Target, a CENP-V/GFA domain-containing protein from leotiomyceta: MEGTCLCGAVTVTINDSELFSRPRGHLCHCLNCRKTASSAFGSNLAIESEKVTIKGAENMNVYADYDTTSGKCVRRHFCKTCGNPIQSIAEAYPGKTILKMGIFEKVMTPEWESFVKDRHPWISGLEGAVQFKAESGGEKV

Starting nanobody binder, numbered sequentially along the chain: QVQLQESGGGLVQAGGSLRLSCAASGSPVSDYFMTWYRQAPGKQREWVATMLPLGGTNYASSVEGRFTLSRDNAKNTVYLQMNSLKPEDTAVYYCNLDRRRENYWGQGTQVTVSS

In silico complex, binder last:
């Protein structure tokens, strides 16, 4: 599966034959994910970094974000030309990347939601999805 | 369909260690959020630790630094290594597997920490 930034300078290819059967997709309602996505929530895919190929990676800038719940760094990658968010690499999640799914035409049904304590009250929880009060894999609501 | 069997509980002196196992059948354990909960008599069930499908881990503050999750995919088993045990760790420990529209529980294993 392939996605591109707005200007086409960065292309992301996901090399995973089990992409739609494995629990990878989630929504995040934290303020930093809302800012990153410029949206009411972030739409994310958590995946092993070795399954992701980035063409045009030299066209990305990185923002090292230390303003996180854990205090650990999240490196937020975006296209330096069009500003499109591409991925986040978190110290808390070694060997993995968090793809920003807005660059892909097809998005799987999210498996869980994180930071639901910050979800806007006019948004319903996705039915059947696992609901985490804050960080993914933390305490559930 | 998915069945869970906890094991490894027992009686241990304060400062000691135990390793709990949660063996799953019916589906790969790596397809689920795997959570340990514990419940002491007369208390509400408490979240202890969770392993994400991709292997990341999160711990309750009361156990962080003392407890460690690990997973053996070939045995379809998740482990909770409990070190530096305290009397307040005494509880029945429950294994839970969870993902979209699926939620499975084991029957629990007793951990007792004597002072």

All structures and outcomes here come from computed predictions, not measurements.

## Step 1

With Thr35 to Ile, Thr50 to Val, Leu54 to Phe and Arg101 to Asn in place, the binder is predicted to bind far worse than the starting design, which remains the template (the running best). In CDR2, Phe54 reaches target Trp112 but gives up leucine's packing on Ile47 and Tyr93. Ile35 gains packing on target Lys140 while binder Asp98 loses it. No single mutation can be blamed.

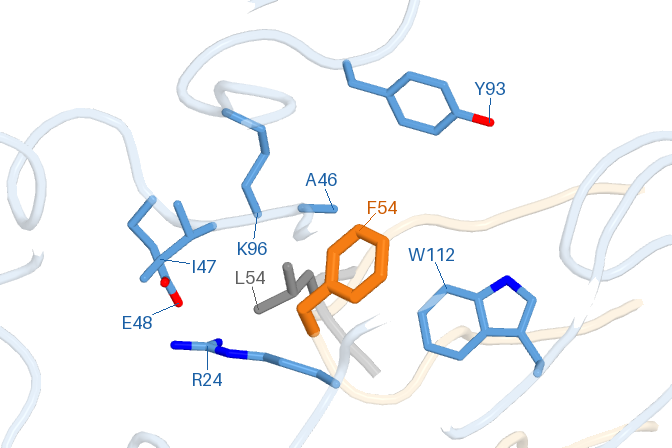
Leu54 to Phe near target Ala46, Lys96 and Trp112, with the old side chain gray, the new one orange and target residues blue. In every panel, a dashed line is a polar contact in that particular model; the description keeps to bonds found in a majority of the models.

## Step 2

With Leu54 to Tyr installed, the binder is expected to prove inferior, so the template stays. Leucine packs on target Ala46, Ile47, Tyr93 and Lys96, whereas tyrosine lies against Arg24 instead. Binder Arg99 also loses its salt bridge to target Glu111. The larger ring apparently cannot settle into leucine's site in this template.

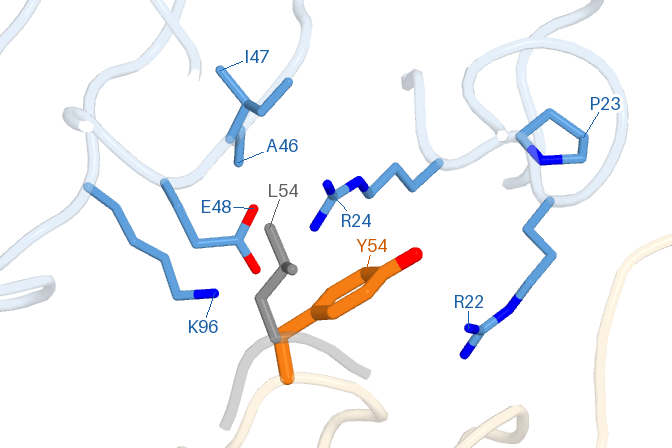
Leu54 to Tyr near target Arg24, Ala46 and Ile47.

## Step 3

Note on Leu54 to Asn, Asn58 to Ser and Arg99 to Ser: predicted binding drops sharply, and the template is kept. The binder docks differently, with Asn54 hydrogen bonding to the backbone of target Gly128 and Ser99 to that of Gly137. Removing hydrophobic packing, a hydrogen bond and a salt bridge together may leave too little to hold the original orientation.

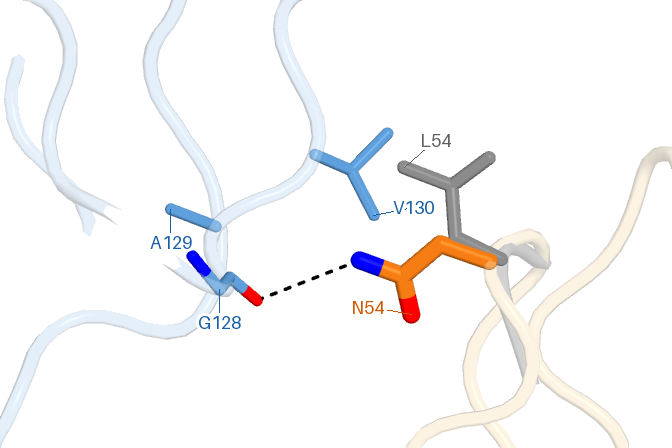
Leu54 to Asn near target Gly128, with the old binder laid onto the new pose.

## Step 4

With Ser30 to Ile, Asp31 to Gly, Phe33 to Leu and Arg101 to Leu in place, modelled binding is weaker, and the template stands. CDR1 loses its hydrogen bond and salt bridge to target Arg22. Leu33 still meets target Trp112 and Phe132 but trades Gly137 for Val130, perhaps filling this aromatic patch less well than a flat ring.

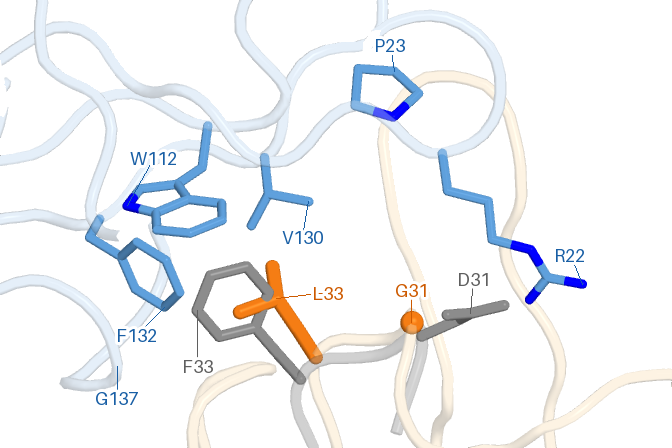
Phe33 to Leu and Asp31 to Gly near target Arg22, Trp112 and Phe132.

## Step 5

With Leu52 to Asn, Pro53 to Val, Arg99 to Ile and Arg101 to Tyr installed, the binder is predicted to be about equivalent, and the template is unchanged. Ile99 replaces the salt bridge to target Glu111 with packing. Asn52 adds hydrogen bonds to target Tyr93 and the Ser136 backbone, and Tyr101 to the Glu127 backbone, while binder Asn58 loses its bond to Ser136. Gains and losses may cancel.

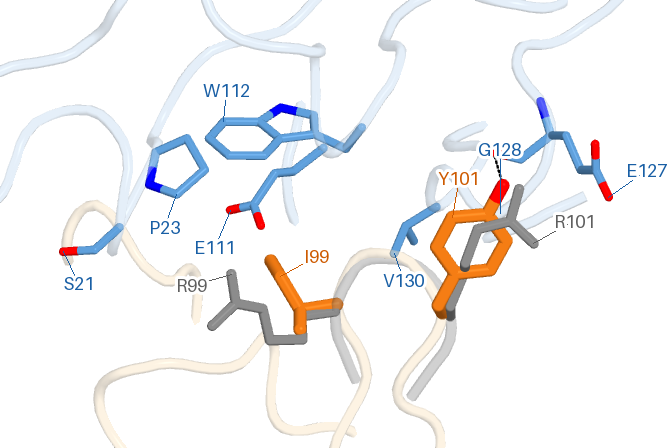
Arg99 to Ile and Arg101 to Tyr near target Glu111, Glu127 and Gly128.

## Step 6

Note on Ser30 to Glu, Asp31 to Glu and Arg101 to Asn: predicted binding stays roughly level, and the template is retained. Neither glutamate holds target Arg22, which suggests those CDR1 contacts are dispensable. Asn101 sheds arginine's packing but keeps the hydrogen bond to target Gly128, a backbone-to-backbone link that needs no particular side chain.

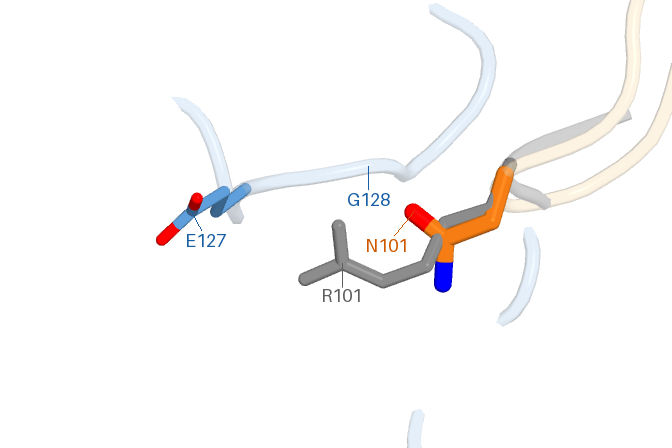
Arg101 to Asn near target Glu127 and Gly128.

## Step 7

With Pro53 to Glu, Asp98 to Thr, Arg99 to His and Arg100 to His in place, the binder is expected to bind far worse, so the template stays. No reliable pose emerges, leaving the new contacts unknown. In the template, Asp98 pairs with target Lys140, Arg99 pairs with Glu111, and Arg100 hydrogen bonds to Glu111 and Glu127. Stripping these CDR3 charges together plausibly removes a main anchor.

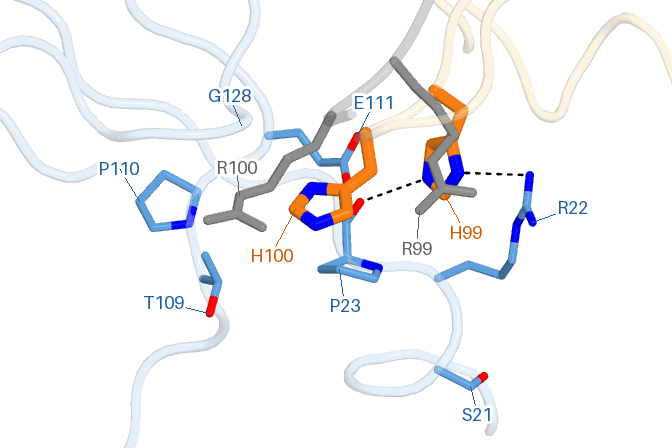
Arg100 to His and Arg99 to His near target Thr109 and Glu111.

## Step 8

With Leu52 to His installed, the binder is predicted to prove superior, and it becomes the template. This CDR2 position keeps its packing on target Ser136 and exchanges Gly137 for Trp112. The lone mutation earns the credit, probably because a compact, polar ring suits a spot between an indole and a polar loop.

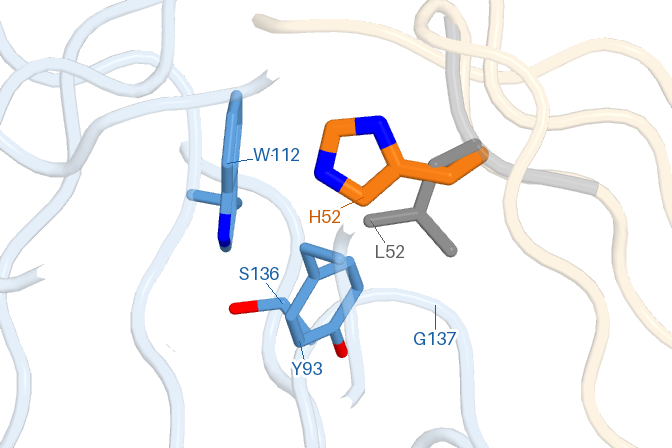
Leu52 to His near target Trp112, Ser136 and Gly137.

## Step 9

Note on Thr50 to Tyr, His52 to Tyr and Leu54 to Tyr: predicted binding falls steeply, and the His52 template is kept. The complex cannot be placed with confidence. Thr50 sits directly against target Gly137, so a bulky ring there, with more beside it, may crowd CDR2 off the surface.

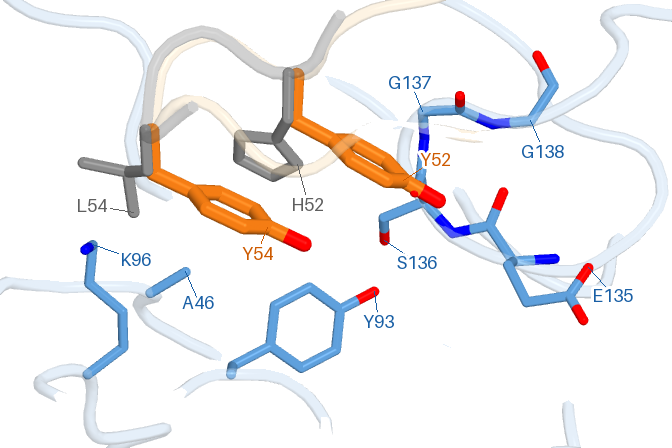
Leu54 to Tyr and His52 to Tyr near target Ala46 and Ser136, with the variant laid onto the earlier pose.

## Step 10

With Val29 to Ile, Gly56 to Met, Asn58 to Lys and Asp98 to Glu in place, modelled binding is stronger, and all four mutations enter the template. Met56 packs on target Tyr93 and Lys96, where glycine made no lasting contact. Lys58 gives up a backbone hydrogen bond to target Gly137 but lies against the oppositely charged Glu135. Glu98 preserves the salt bridge to target Lys140, and Ile29 stays clear of the interface. The added CDR2 packing is a likely, though unisolated, contributor.

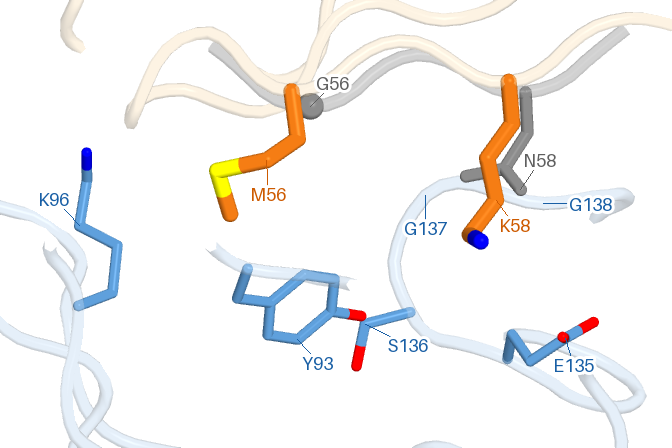
Asn58 to Lys and Gly56 to Met near target Tyr93, Lys96 and Glu135.

## Step 11

With Asp31 to Glu, Phe33 to Leu and Leu54 to Ile installed, the binder is expected to be markedly inferior, and the template stands. Ile54 keeps target Ala46 and Lys96 and adds Arg24. Glu31 lets go of target Arg22, Leu33 and Lys58 lose Gly137, and Arg99 loses its salt bridge. Since step 6 tolerates Glu31, suspicion falls on the other mutations.

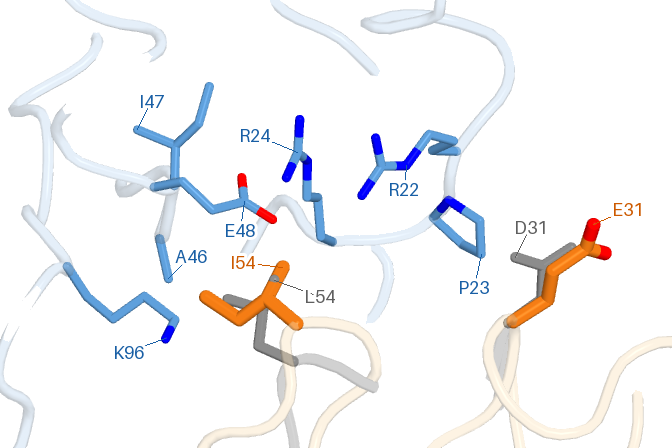
Leu54 to Ile and Asp31 to Glu near target Arg22, Arg24 and Ala46.

## Step 12

Note on Asp31 to Gly, Phe33 to Leu and Leu54 to Met: predicted binding goes down sharply, and the template is unchanged. Met54 reproduces leucine's contacts, while Gly31 drops target Arg22 and Leu33 slips off both Trp112 and Gly137. Leu33 again accompanies a decline, suggesting that the phenylalanine ring matters.

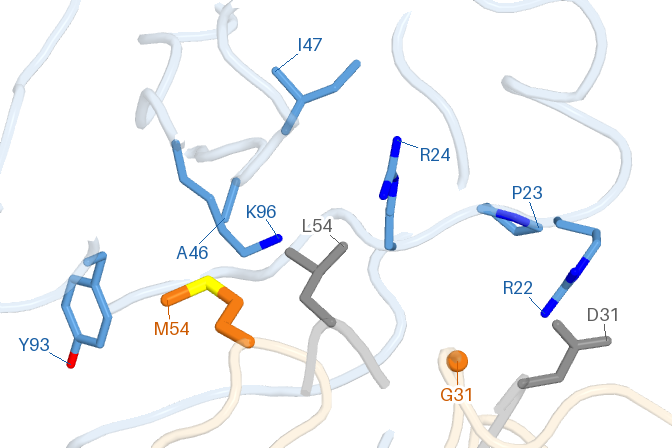
Leu54 to Met and Asp31 to Gly near target Arg22, Ala46 and Lys96.

## Step 13

With Phe33 to Met, Thr50 to Val, Lys58 to Tyr and Asn96 to Phe in place, the binder is predicted to bind far worse, so the template stays. Met33 loses target Gly137, and Tyr58 leaves Glu135 and Gly137 to hydrogen bond with Tyr93. Binder Phe96 cannot make asparagine's hydrogen bond to target Lys140, though binder Tyr37 picks one up. The hold on the target's C-terminal loop seems to loosen.

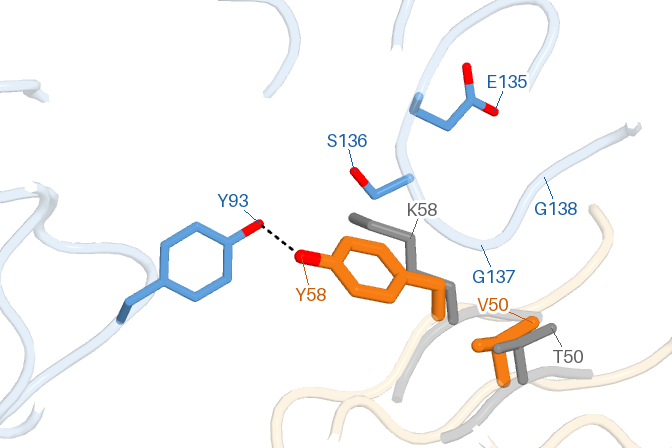
Lys58 to Tyr and Thr50 to Val near target Tyr93, Glu135 and Gly137.

## Step 14

With His52 to Leu, Glu98 to Ala and Arg101 to Gly installed, the binder is expected to prove inferior, and the template is retained. Leu52 returns from target Trp112 to Ser136 and Gly137, undoing step 8. Ala98 cannot form the salt bridge to target Lys140 and only grazes Val130. Either loss could contribute, while Gly101 keeps its backbone bond to target Gly128.

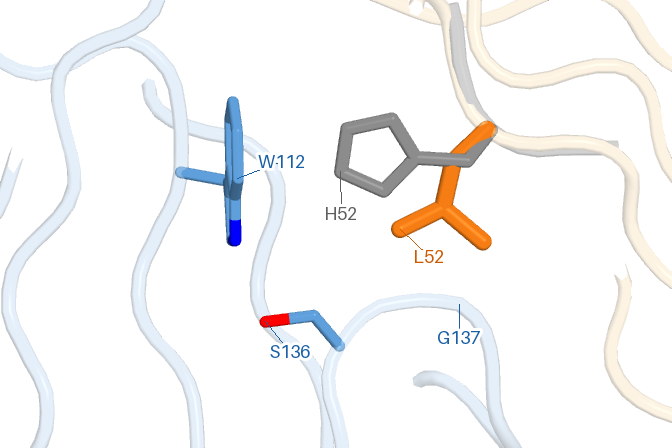
His52 to Leu near target Trp112, Ser136 and Gly137.

## Step 15

Note on Thr35 to Ser, Pro53 to His, Arg99 to Asn and Arg100 to Lys: predicted binding drops heavily, and the template is kept. The binder finds no dependable placement. Arg100 normally packs on target Thr109, Glu111 and Gly128 and hydrogen bonds to the Glu127 backbone. Lysine keeps the charge but lacks the broad guanidinium group, which may matter, although positions 53 and 99 also change here, as in step 7.

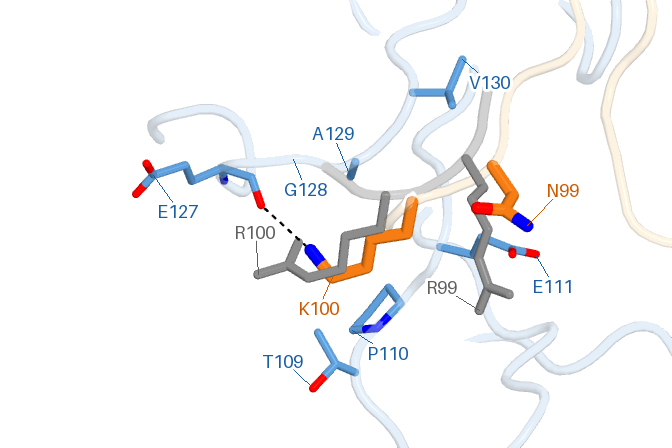
Arg100 to Lys and Arg99 to Asn near target Thr109, Glu111 and Glu127.

## Step 16

With Ser30 to Ile, Met56 to Leu and Arg99 to Met in place, modelled binding is weaker, and the template stands. Leu56 keeps target Tyr93 but misses Lys96, and Met99 swaps its salt bridge for packing on Glu111 and Trp112. Binder Arg100 leaves target Thr109 and Glu127 for the like-charged Arg22, and Arg101 loses its bond to Gly128. As step 5 tolerates a hydrophobic residue at 99, this CDR3 rearrangement may matter more than the lost bridge.

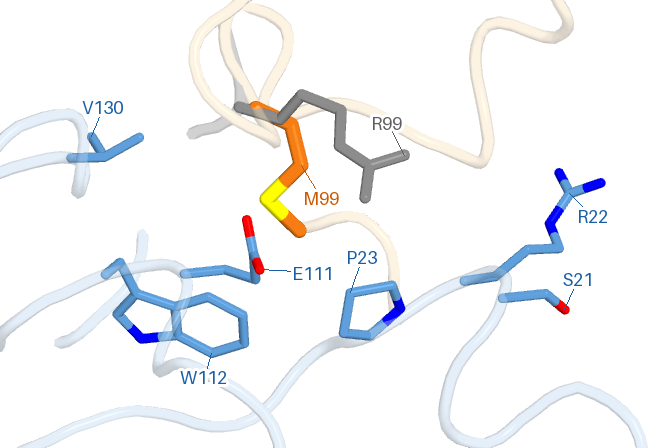
Arg99 to Met near target Arg22, Glu111 and Trp112.

## Step 17

With Thr50 to Gly, Leu54 to Tyr and Arg101 to Asn installed, the binder is predicted to prove superior, and it becomes the template. Tyr54 packs on target Arg24, Ala46, Tyr93 and Lys96 and hydrogen bonds to the Ala46 backbone. His52 adds target Tyr93 and Ser136, and Thr35 hydrogen bonds to Lys140, although Arg99 loses its salt bridge. Tyrosine's contrast with step 2 points to context: Gly50, now only brushing target Gly137, may let CDR2 reseat, or the previously adopted mutations may help.

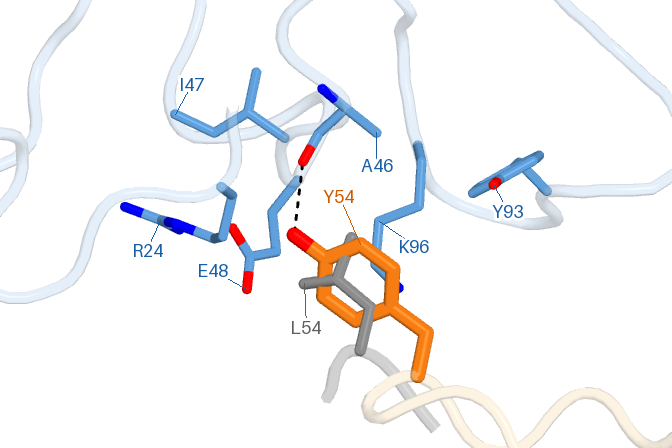
Leu54 to Tyr near target Arg24, Ala46, Tyr93 and Lys96.

## Final design

The step 17 design is the best overall, with a confidently modelled interface and far better predicted binding than the start. It carries Val29 to Ile, Thr50 to Gly, Leu52 to His, Leu54 to Tyr, Gly56 to Met, Asn58 to Lys, Asp98 to Glu and Arg101 to Asn.

Final sequence: QVQLQESGGGLVQAGGSLRLSCAASGSPISDYFMTWYRQAPGKQREWVAGMHPYGMTKYASSVEGRFTLSRDNAKNTVYLQMNSLKPEDTAVYYCNLERRNENYWGQGTQVTVSS

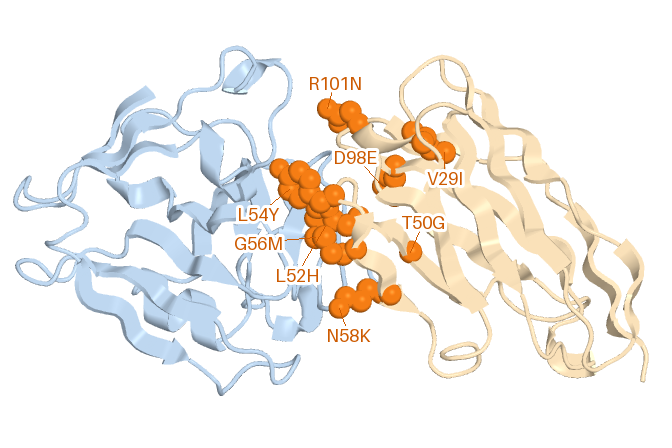
The final complex, with the target pale blue, the binder pale orange and side chains that differ from the start as orange spheres.

## What the predictions favor

The predictions favor rings around target Trp112: binder Phe33, which also covers Phe132 and Gly137, and His52, the only improvement isolated by a single mutation. Binder Met56 supplies hydrophobic packing on target Tyr93, while Trp47 and Lys58 lie along the loop from Glu135 to Glu139. Tyr54 suits the patch around target Ala46, but only in the final setting, alongside Gly50.

Target Lys140 appears to want an acid at binder position 98 and polar partners at 35 and 96. Binder Arg100 is best kept, spanning target Thr109 to Glu111 and Glu127 to Gly128. Position 101 works mainly through its backbone, and the salt bridges to target Arg22 and Glu111 seem optional.

The changes to avoid, each seen only in combination, are replacing Phe33, adding bulk at position 50, removing the polar partners of target Lys140 and changing Arg99 and Arg100 together.